Reading a nanobody interface on a Paenibacillus phage ABA sandwich domain

The surface covered by this nanobody combines a helix, bearing both hydrophobic and charged side chains, with neighbouring strands. It belongs to a phage ABA sandwich domain-containing protein from Paenibacillus.

Target sequence: MNTADIYEKWERLNPQERDAWVATEVMGWRKVSRPGGGGGYVGWQDETGRVVAIENDCTMHTGPSDWFRPSRNIKSAWIIVEKSREWGGIEMGCFSSWNTVNTYDRASRPVQVTNDSAAEAICLAAIIARCSDICVE

Starting nanobody: QVQLVESGGGLVQPGGRLRLSCAASGFTDNSYLMQWYRQSPGTERELVAAIPVYAGMTDYGDSVKGRFTISRDNAKTTVYLEMNSLKPEDTATYYCSAFRGMRDYWGRGTQVTVSS

Backbone model:
């Protein structure tokens, strides 16, 4: 997908679908179809097979302390910022009324996203950084 | 050792103002998300405000939007909550929180009471 295709898809998706897109393509998580095979777990599993808790109903946390909602919640989006350090990091700024997010894609090309929503800007920048077709530029 | 210390709570009349402060220490840098939560007796703790390193990316709970403002000092080690147009419903223990490395850090809280 090129950057234009990513923006087009983002606009078609509802917030839950946007959050799922980030979970799979940025974090490398898998959606589990049922909580923990019998209760208490949340809907995402990391690369090691560990269930990443999205619901905060447990005294032990192995992941996010609440629902993973990076397109709607700055705390969830901050998880993406920290994950991004694996590929050179995300830098953020506010200029006037704009939230601007900067990072690099897999070909080390600069990625910049500006959005009214800080959470959405972080998500989009991360998706472009991880999902852009390196061969299509 | 990470420590978060809240201050500035107190008793105030409805329509009044307060400013809460949270001093953070024990972090190696300031790359963490700072938040304010509150909890009234018999209720669950709720998000009030959140601020990353840059003030333009703030987030607020619906019940406080337009009345409360979160900010961070130049050194990014102290976070403030400016509370205006206070209501009796704002009465709670206010907690400072830091989020970093998939961990939550909590202060001991400061009491805010809005009563005539």
């Amino acid at each position: 997908m090129n950057t234009a295709d990513i923006y087009e898809k983002w606009e078609r998706l509802n917030p839950q679908e946007r959050d799922a897109w980030v979970a799979t393509e940025v974090m490398g998580w898998r959606k589990v179809s049922r909580p923990g095979g019998g209760g208490g777990y949340v809907g995402w599993q990391d690369e090691t097979g560990r269930v990443v808790a999205i619901e905060n109903d447990c005294t032990m946390h192995t992941g996010p302390s609440d629902w993973f909602r990076p397109s709607r919640n700055i705390k969830s989006a901050w998880i993406i910022v920290e994950k991004s350090r694996e590929w050179g990091g995300i830098e953020m700024g506010c200029f006037s009324s704009w939230n601007t997010v900067n990072t690099y894609d897999r070909a080390s090309r600069p990625v910049q996203v500006t959005n009214d929503s800080a959470a959405e800007a972080i998500c989009l920048a991360a998706i472009i950084a991880r999902c852009s077709d390196i061969c299509v530029e | 050792q990470v420590q978060l210390v809240e201050s500035g709570g107190g008793l105030v009349q409805p329509g009044g103002r307060l400013r809460l402060s949270c001093a953070a220490s024990g972090f190696t840098d300031n790359s963490y998300l700072m938040q304010w939560y509150r909890q009234s007796p018999g209720t669950e703790r709720e998000l009030v405000a959140a601020i990353p390193v840059y003030a333009g990316m703030t987030d607020y709970g619906d019940s406080v939007k337009g009345r409360f403002t979160i900010s961070r000092d130049n050194a990014k080690t102290t976070v403030y909550l400016e509370m205006n147009s206070l209501k009796p419903e704002d009465t709670a223990t206010y907690y400072c929180s830091a989020f970093r490395g998939m961990r939550d850090y909590w202060g001991r809280g400061t009491q805010v009471t809005v009563s005539s």

Residues are numbered sequentially along each chain, without an antibody numbering scheme. All structures and outcomes here are computed predictions, untested by experiment.

At the start, binder L33 in CDR1 rests on target I74, K75 and W78. In CDR2, binder P52 meets target W78, binder D59 meets target I74, and binder Y54 and M57 reach target M92 on a strand. CDR3 lies against the helix through binder F99, G101, M102 and D104. Each round mutates the best design so far, called the reference, and is judged against it.

Round 1. A55->S, in CDR2, lowers predicted affinity. The alanine has no steady partner, whereas serine lies against target M92 and hydrogen bonds to its backbone. These contacts do not explain the decline, but they show that an added hydrogen bond need not improve a design. The starting nanobody remains the reference.

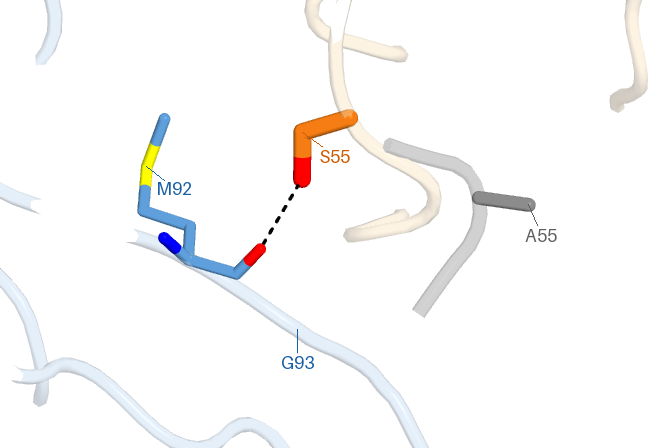
A55->S beside target M92 and G93, with the old binder laid onto the new pose, the old side chain gray, the new one orange and target residues blue. Here and below, any dashes link polar atoms that lie close in one sampled model; the text counts only contacts that most of the models share.

Round 2. D59->Y, in CDR2, is predicted to be harmful and is dropped. Tyrosine leans on target I74 as aspartate does, and binder M102 gains contact with target V52. With no contact lost, the cause is unclear, although the ring may be too bulky for this site.

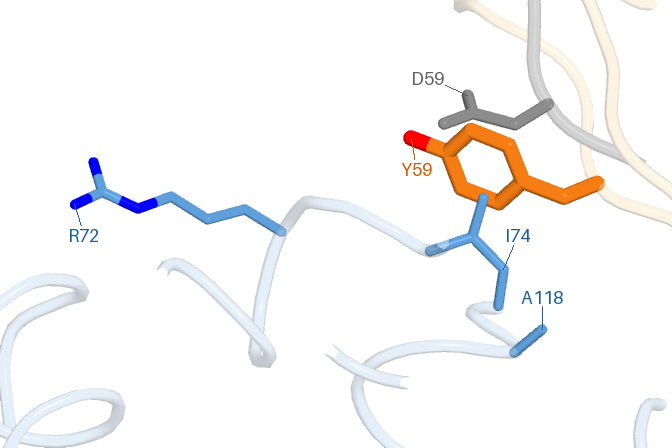
D59->Y with target R72, I74 and A118.

Round 3. With Y32->R/D59->H/D104->S, spanning all three CDRs, the modelled interface deteriorates severely, and the binder cannot be placed reliably. In the reference, binder Y32 grazes target W78, binder D59 rests on target I74, and binder D104 forms a salt bridge with target K75. Losing that charge pair is a plausible cause, but the mutations cannot be separated.

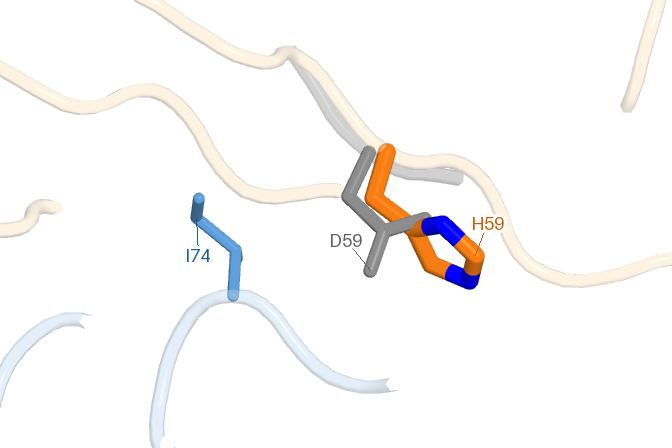
D59->H near target I74, superimposed on the reference pose.

Round 4. The CDR3 set F99->L/R100->T/D104->S is predicted to be very damaging. No dependable complex emerges. The set removes the ring covering target K75, W78 and I79, the arginine that brushes target E82, and again the salt bridge. Lost packing and lost charge pairing may both contribute.

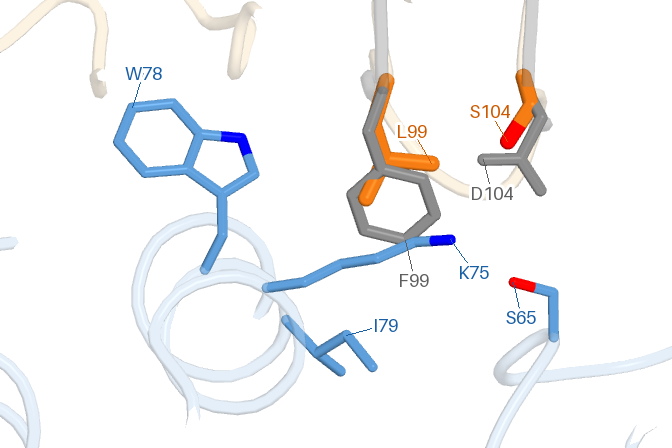
F99->L/D104->S on the reference pose, with target S65, K75, W78 and I79.

Round 5. S31->Y, in CDR1, raises predicted affinity. Serine only skims target W78 and R85. Tyrosine lies against target W78, E82 and R85 and hydrogen bonds to the backbone of target V81. A long aromatic side chain with a polar tip seems well suited to this partly hydrophobic, partly charged stretch of helix. Binder A55 also settles against target M92, and this variant becomes the reference.

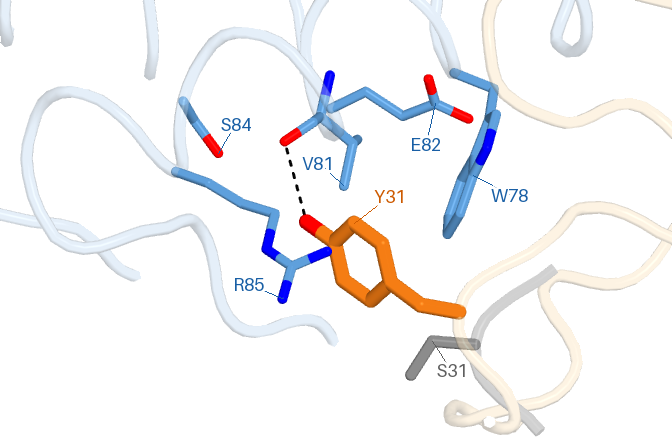
S31->Y among target W78, V81, E82 and R85.

Round 6. D59->V, in CDR2, is predicted to be tolerated, with little change either way. Valine preserves the contact with target I74, while binder M57 adds contacts with target G93 and C94. Taken with round 2, this suggests that compact size matters more here than negative charge. The reference keeps D59.

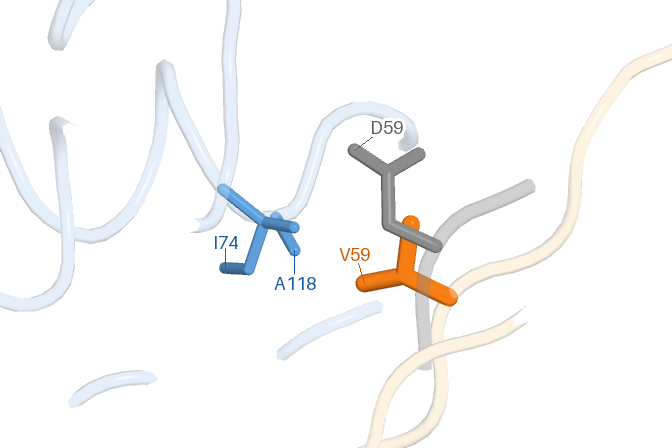
D59->V beside target I74 and A118.

Round 7. After M57->N, in CDR2, predicted affinity is much lower. Methionine spans target M92, N99 and A118, whereas the asparagine variant finds no convincing placement. In this version of the loop, a shorter, polar side chain apparently cannot replace that flexible hydrophobic packing.

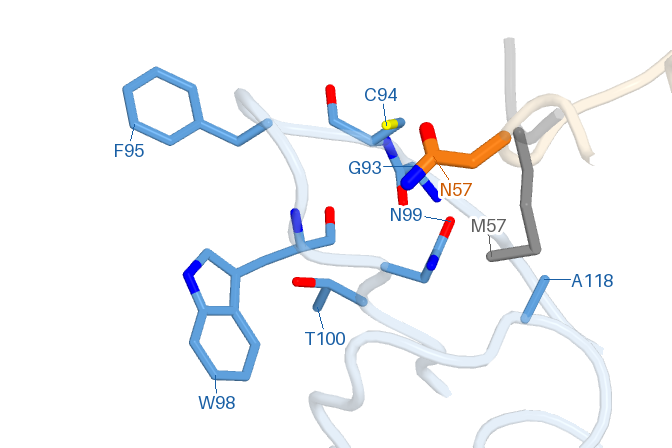
M57->N on the reference pose, near target G93, C94, N99 and A118.

Round 8. Y31->L, in CDR1, is predicted to be strongly harmful. Leucine makes only glancing contact with target W78 and R85, the hydrogen bond to target V81 disappears, and the binder shifts. Hydrophobicity alone seems a poor substitute for tyrosine's reach, flat ring and hydroxyl, so binder Y31 stays.

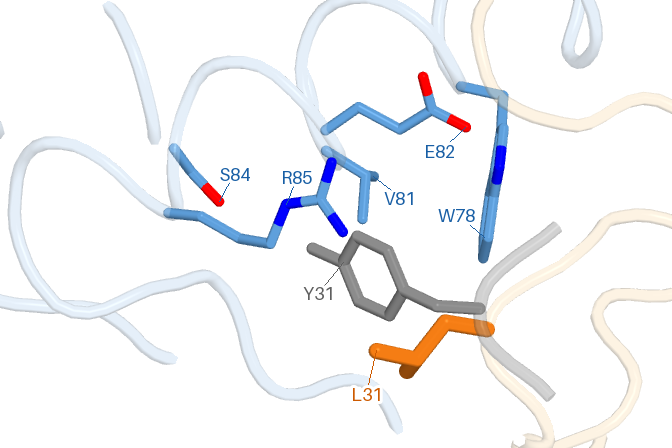
Y31->L among target W78, V81, E82 and R85.

Round 9. With R100->K/G101->D/M102->L, all in CDR3, the modelled interface deteriorates. Binder R100 sits near the like charge of target R85, while its lysine replacement just brushes target E82. Binder D101 keeps glycine's backbone hydrogen bond to E82 but puts a negative charge beside it. Binder L102 retains target I79 and loses target V52. Repulsion or reduced packing could be responsible, and the set is discarded.

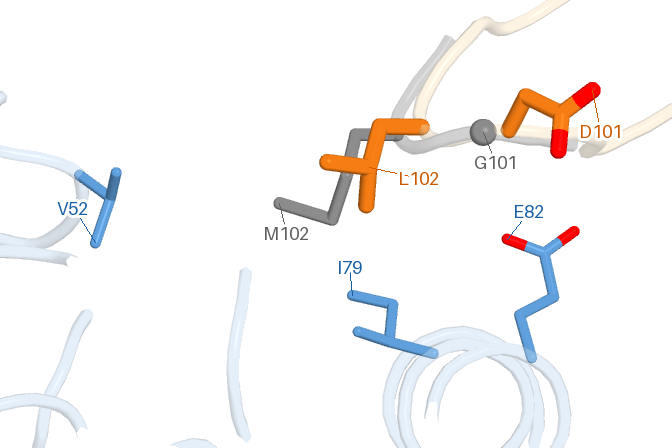
G101->D/M102->L with target V52, I79 and E82.

Round 10. P52->I/M57->N/G101->D, across CDR2 and CDR3, is predicted to be advantageous. Isoleucine keeps proline's contacts with target W78 and M92 and extends to target I74. Asparagine gives up target A118 but lies against target M92 and C94, hydrogen bonding to target N99 and the backbone of target G93. Binder D101 again holds the backbone bond to target E82 despite their like charges. Since M57->N alone fares badly in round 7, context matters: perhaps replacing the rigid proline lets CDR2 position the amide. No single mutation can take the credit, and all three join Y31 in the new reference.

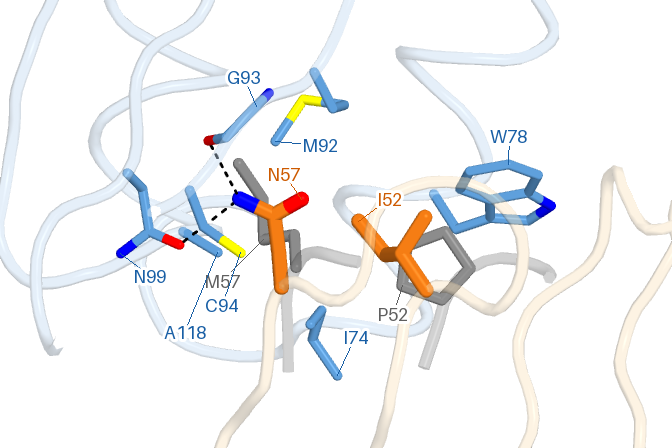
P52->I/M57->N with target I74, W78, M92, G93, C94 and N99.

Round 11. Y32->T/G56->R/T58->H, in CDR1 and CDR2, sharply lowers predicted affinity and leaves the binding arrangement uncertain. The original residues only graze target W78, C94 and I74, respectively, so direct contacts explain little. They may instead support loop shape, since glycine in particular allows backbone angles that other residues resist.

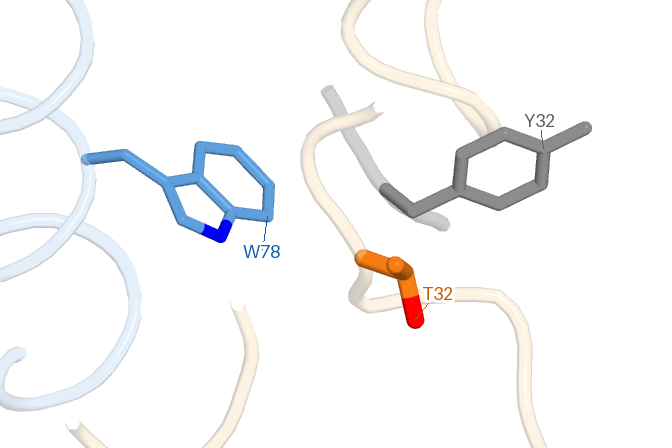
Y32->T beside target W78.

Round 12. A50->T, in CDR2, is predicted to be highly damaging. Alanine scarcely reaches target I74. Threonine presses against it, but binder I52 and D59 both lose their contact with that residue. The larger, branched side chain may be crowding its neighbours away, and alanine is retained.

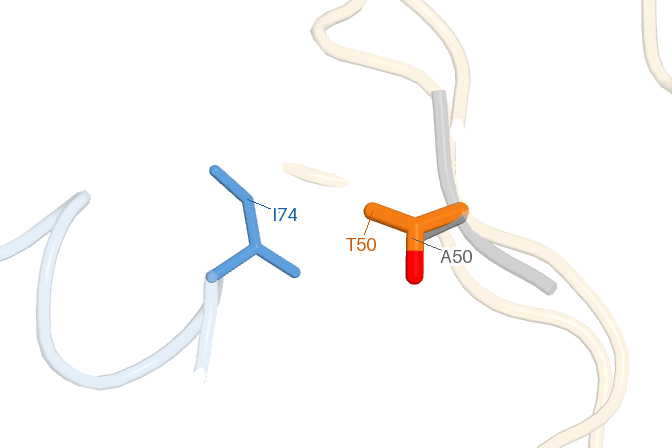
A50->T beside target I74.

Round 13. With I52->Y, in CDR2, the modelled interface deteriorates greatly. Isoleucine nestles among target I74, W78 and M92, while the tyrosine variant yields no trustworthy complex. As both proline and isoleucine fit, this hydrophobic site probably lacks room for a long ring with a polar tip.

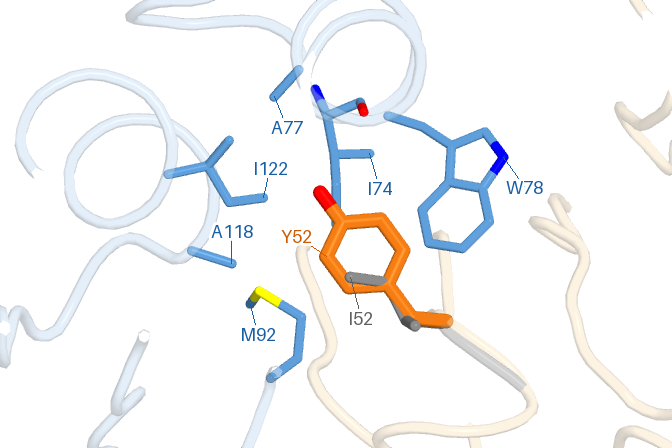
I52->Y on the reference pose, among target I74, A77, W78, M92, A118 and I122.

Round 14. Y32->S/D101->T/D104->F, in CDR1 and CDR3, is predicted to be very harmful, with no reliable placement. Removing the aspartates takes negative charges away from target E82 and D66, which might ease repulsion. However, the set also sacrifices the salt bridge to target K75 and the ring that skims target W78. The bridge is again a suspect, though not an isolated one.

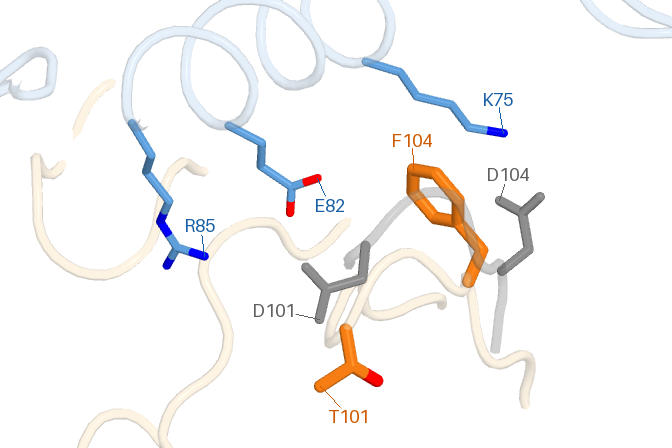
D101->T/D104->F on the reference pose, with target K75, E82 and R85.

Round 15. For A50->M/Y54->I/D101->S, in CDR2 and CDR3, predicted affinity is far lower. Methionine reaches target I74, isoleucine loses tyrosine's contact with target W78, and serine keeps the backbone bond to target E82. Elsewhere, binder D59 leaves target I74, binder N57 leaves target M92, and binder R100 approaches the positive target R85. The resemblance to round 12 suggests crowding at binder position 50, though the other mutations may contribute.

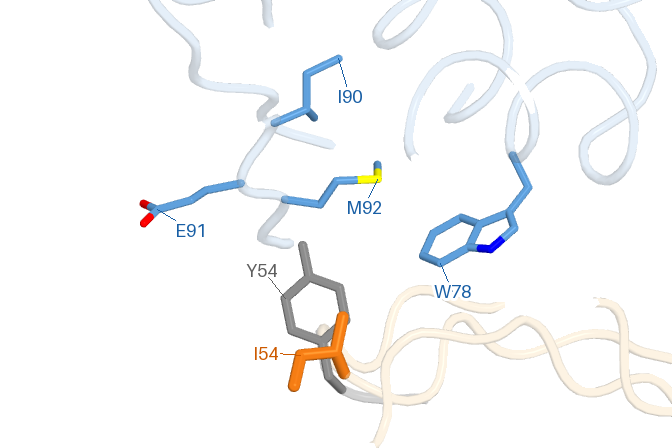
Y54->I near target W78, I90, E91 and M92.

Round 16. Y31->A/Q35->Y/D104->Q, in CDR1 and CDR3, is predicted to be severely damaging. The binder has no well-defined position. Alanine lacks the ring that covers target W78, V81, E82 and R85, and neutral glutamine cannot form the salt bridge with target K75. Binder position 35, previously just within reach of that lysine, also gains bulk. Any of these changes could matter.

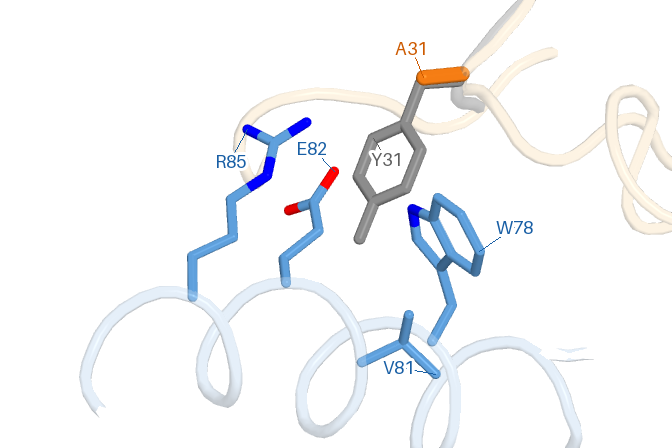
Y31->A on the reference pose, with target W78, V81, E82 and R85.

Round 17. Y54->G, in CDR2, is predicted to be harmless, with no clear gain. The ring's contact with target W78 vanishes, binder I52 leaves target I74, and binder Y31 leaves target R85. In exchange, Y31 hydrogen bonds to the backbones of target I90 and M92, and binder D101 forms a salt bridge with R85. These changes appear to balance, and the reference stands.

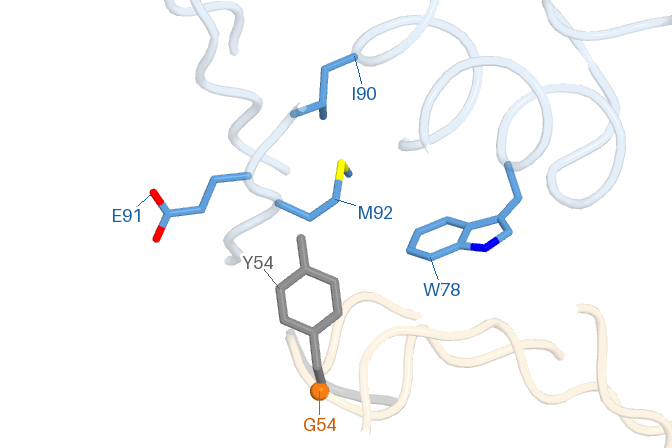
Y54->G near target W78, I90, E91 and M92.

The best design overall is the reference from round 10, carrying S31->Y/P52->I/M57->N/G101->D. Its interface is modelled with confidence, and its predicted affinity is much higher than that of the starting nanobody.

Final nanobody: QVQLVESGGGLVQPGGRLRLSCAASGFTDNYYLMQWYRQSPGTERELVAAIIVYAGNTDYGDSVKGRFTISRDNAKTTVYLEMNSLKPEDTATYYCSAFRDMRDYWGRGTQVTVSS

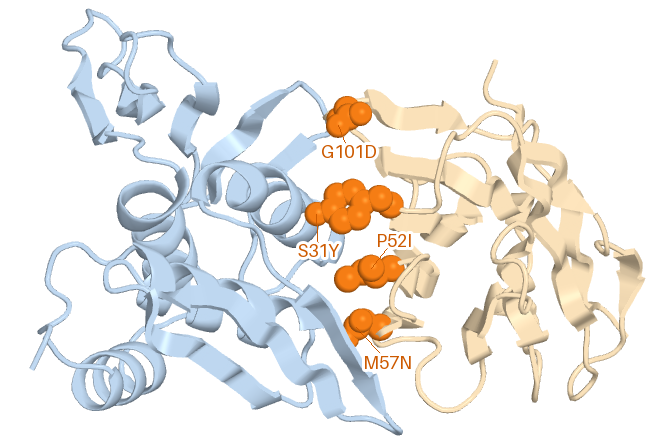
The whole final complex, with the target pale blue, the binder pale orange and side chains that differ from the start as orange spheres.

Against this target, the predictions favor hydrophobic and aromatic cover around target W78, edged by polar contacts. At binder position 31 they prefer tyrosine to serine or leucine. Binder L33 and F99 cover the helix and M102 meets target I79, although none is mutated alone. On the strands, binder N57 supplies hydrogen bonds, but it is favored only in the company of I52 and D101. The backbone at binder position 101 bonds to target E82 with several different side chains. An acidic residue at binder position 104, facing target K75, looks worth keeping: every set that removes it fares much worse, though always alongside other mutations.

The predictions also favor restraint near target I74, with alanine at binder position 50, a moderately sized aliphatic residue at 52, and a compact one such as aspartate or valine at 59. Binder Y54 can give way to glycine. The main things to avoid are extra bulk around target I74, loss of the binder's Y31 ring, and the assumption that lightly contacting loop residues are free to change.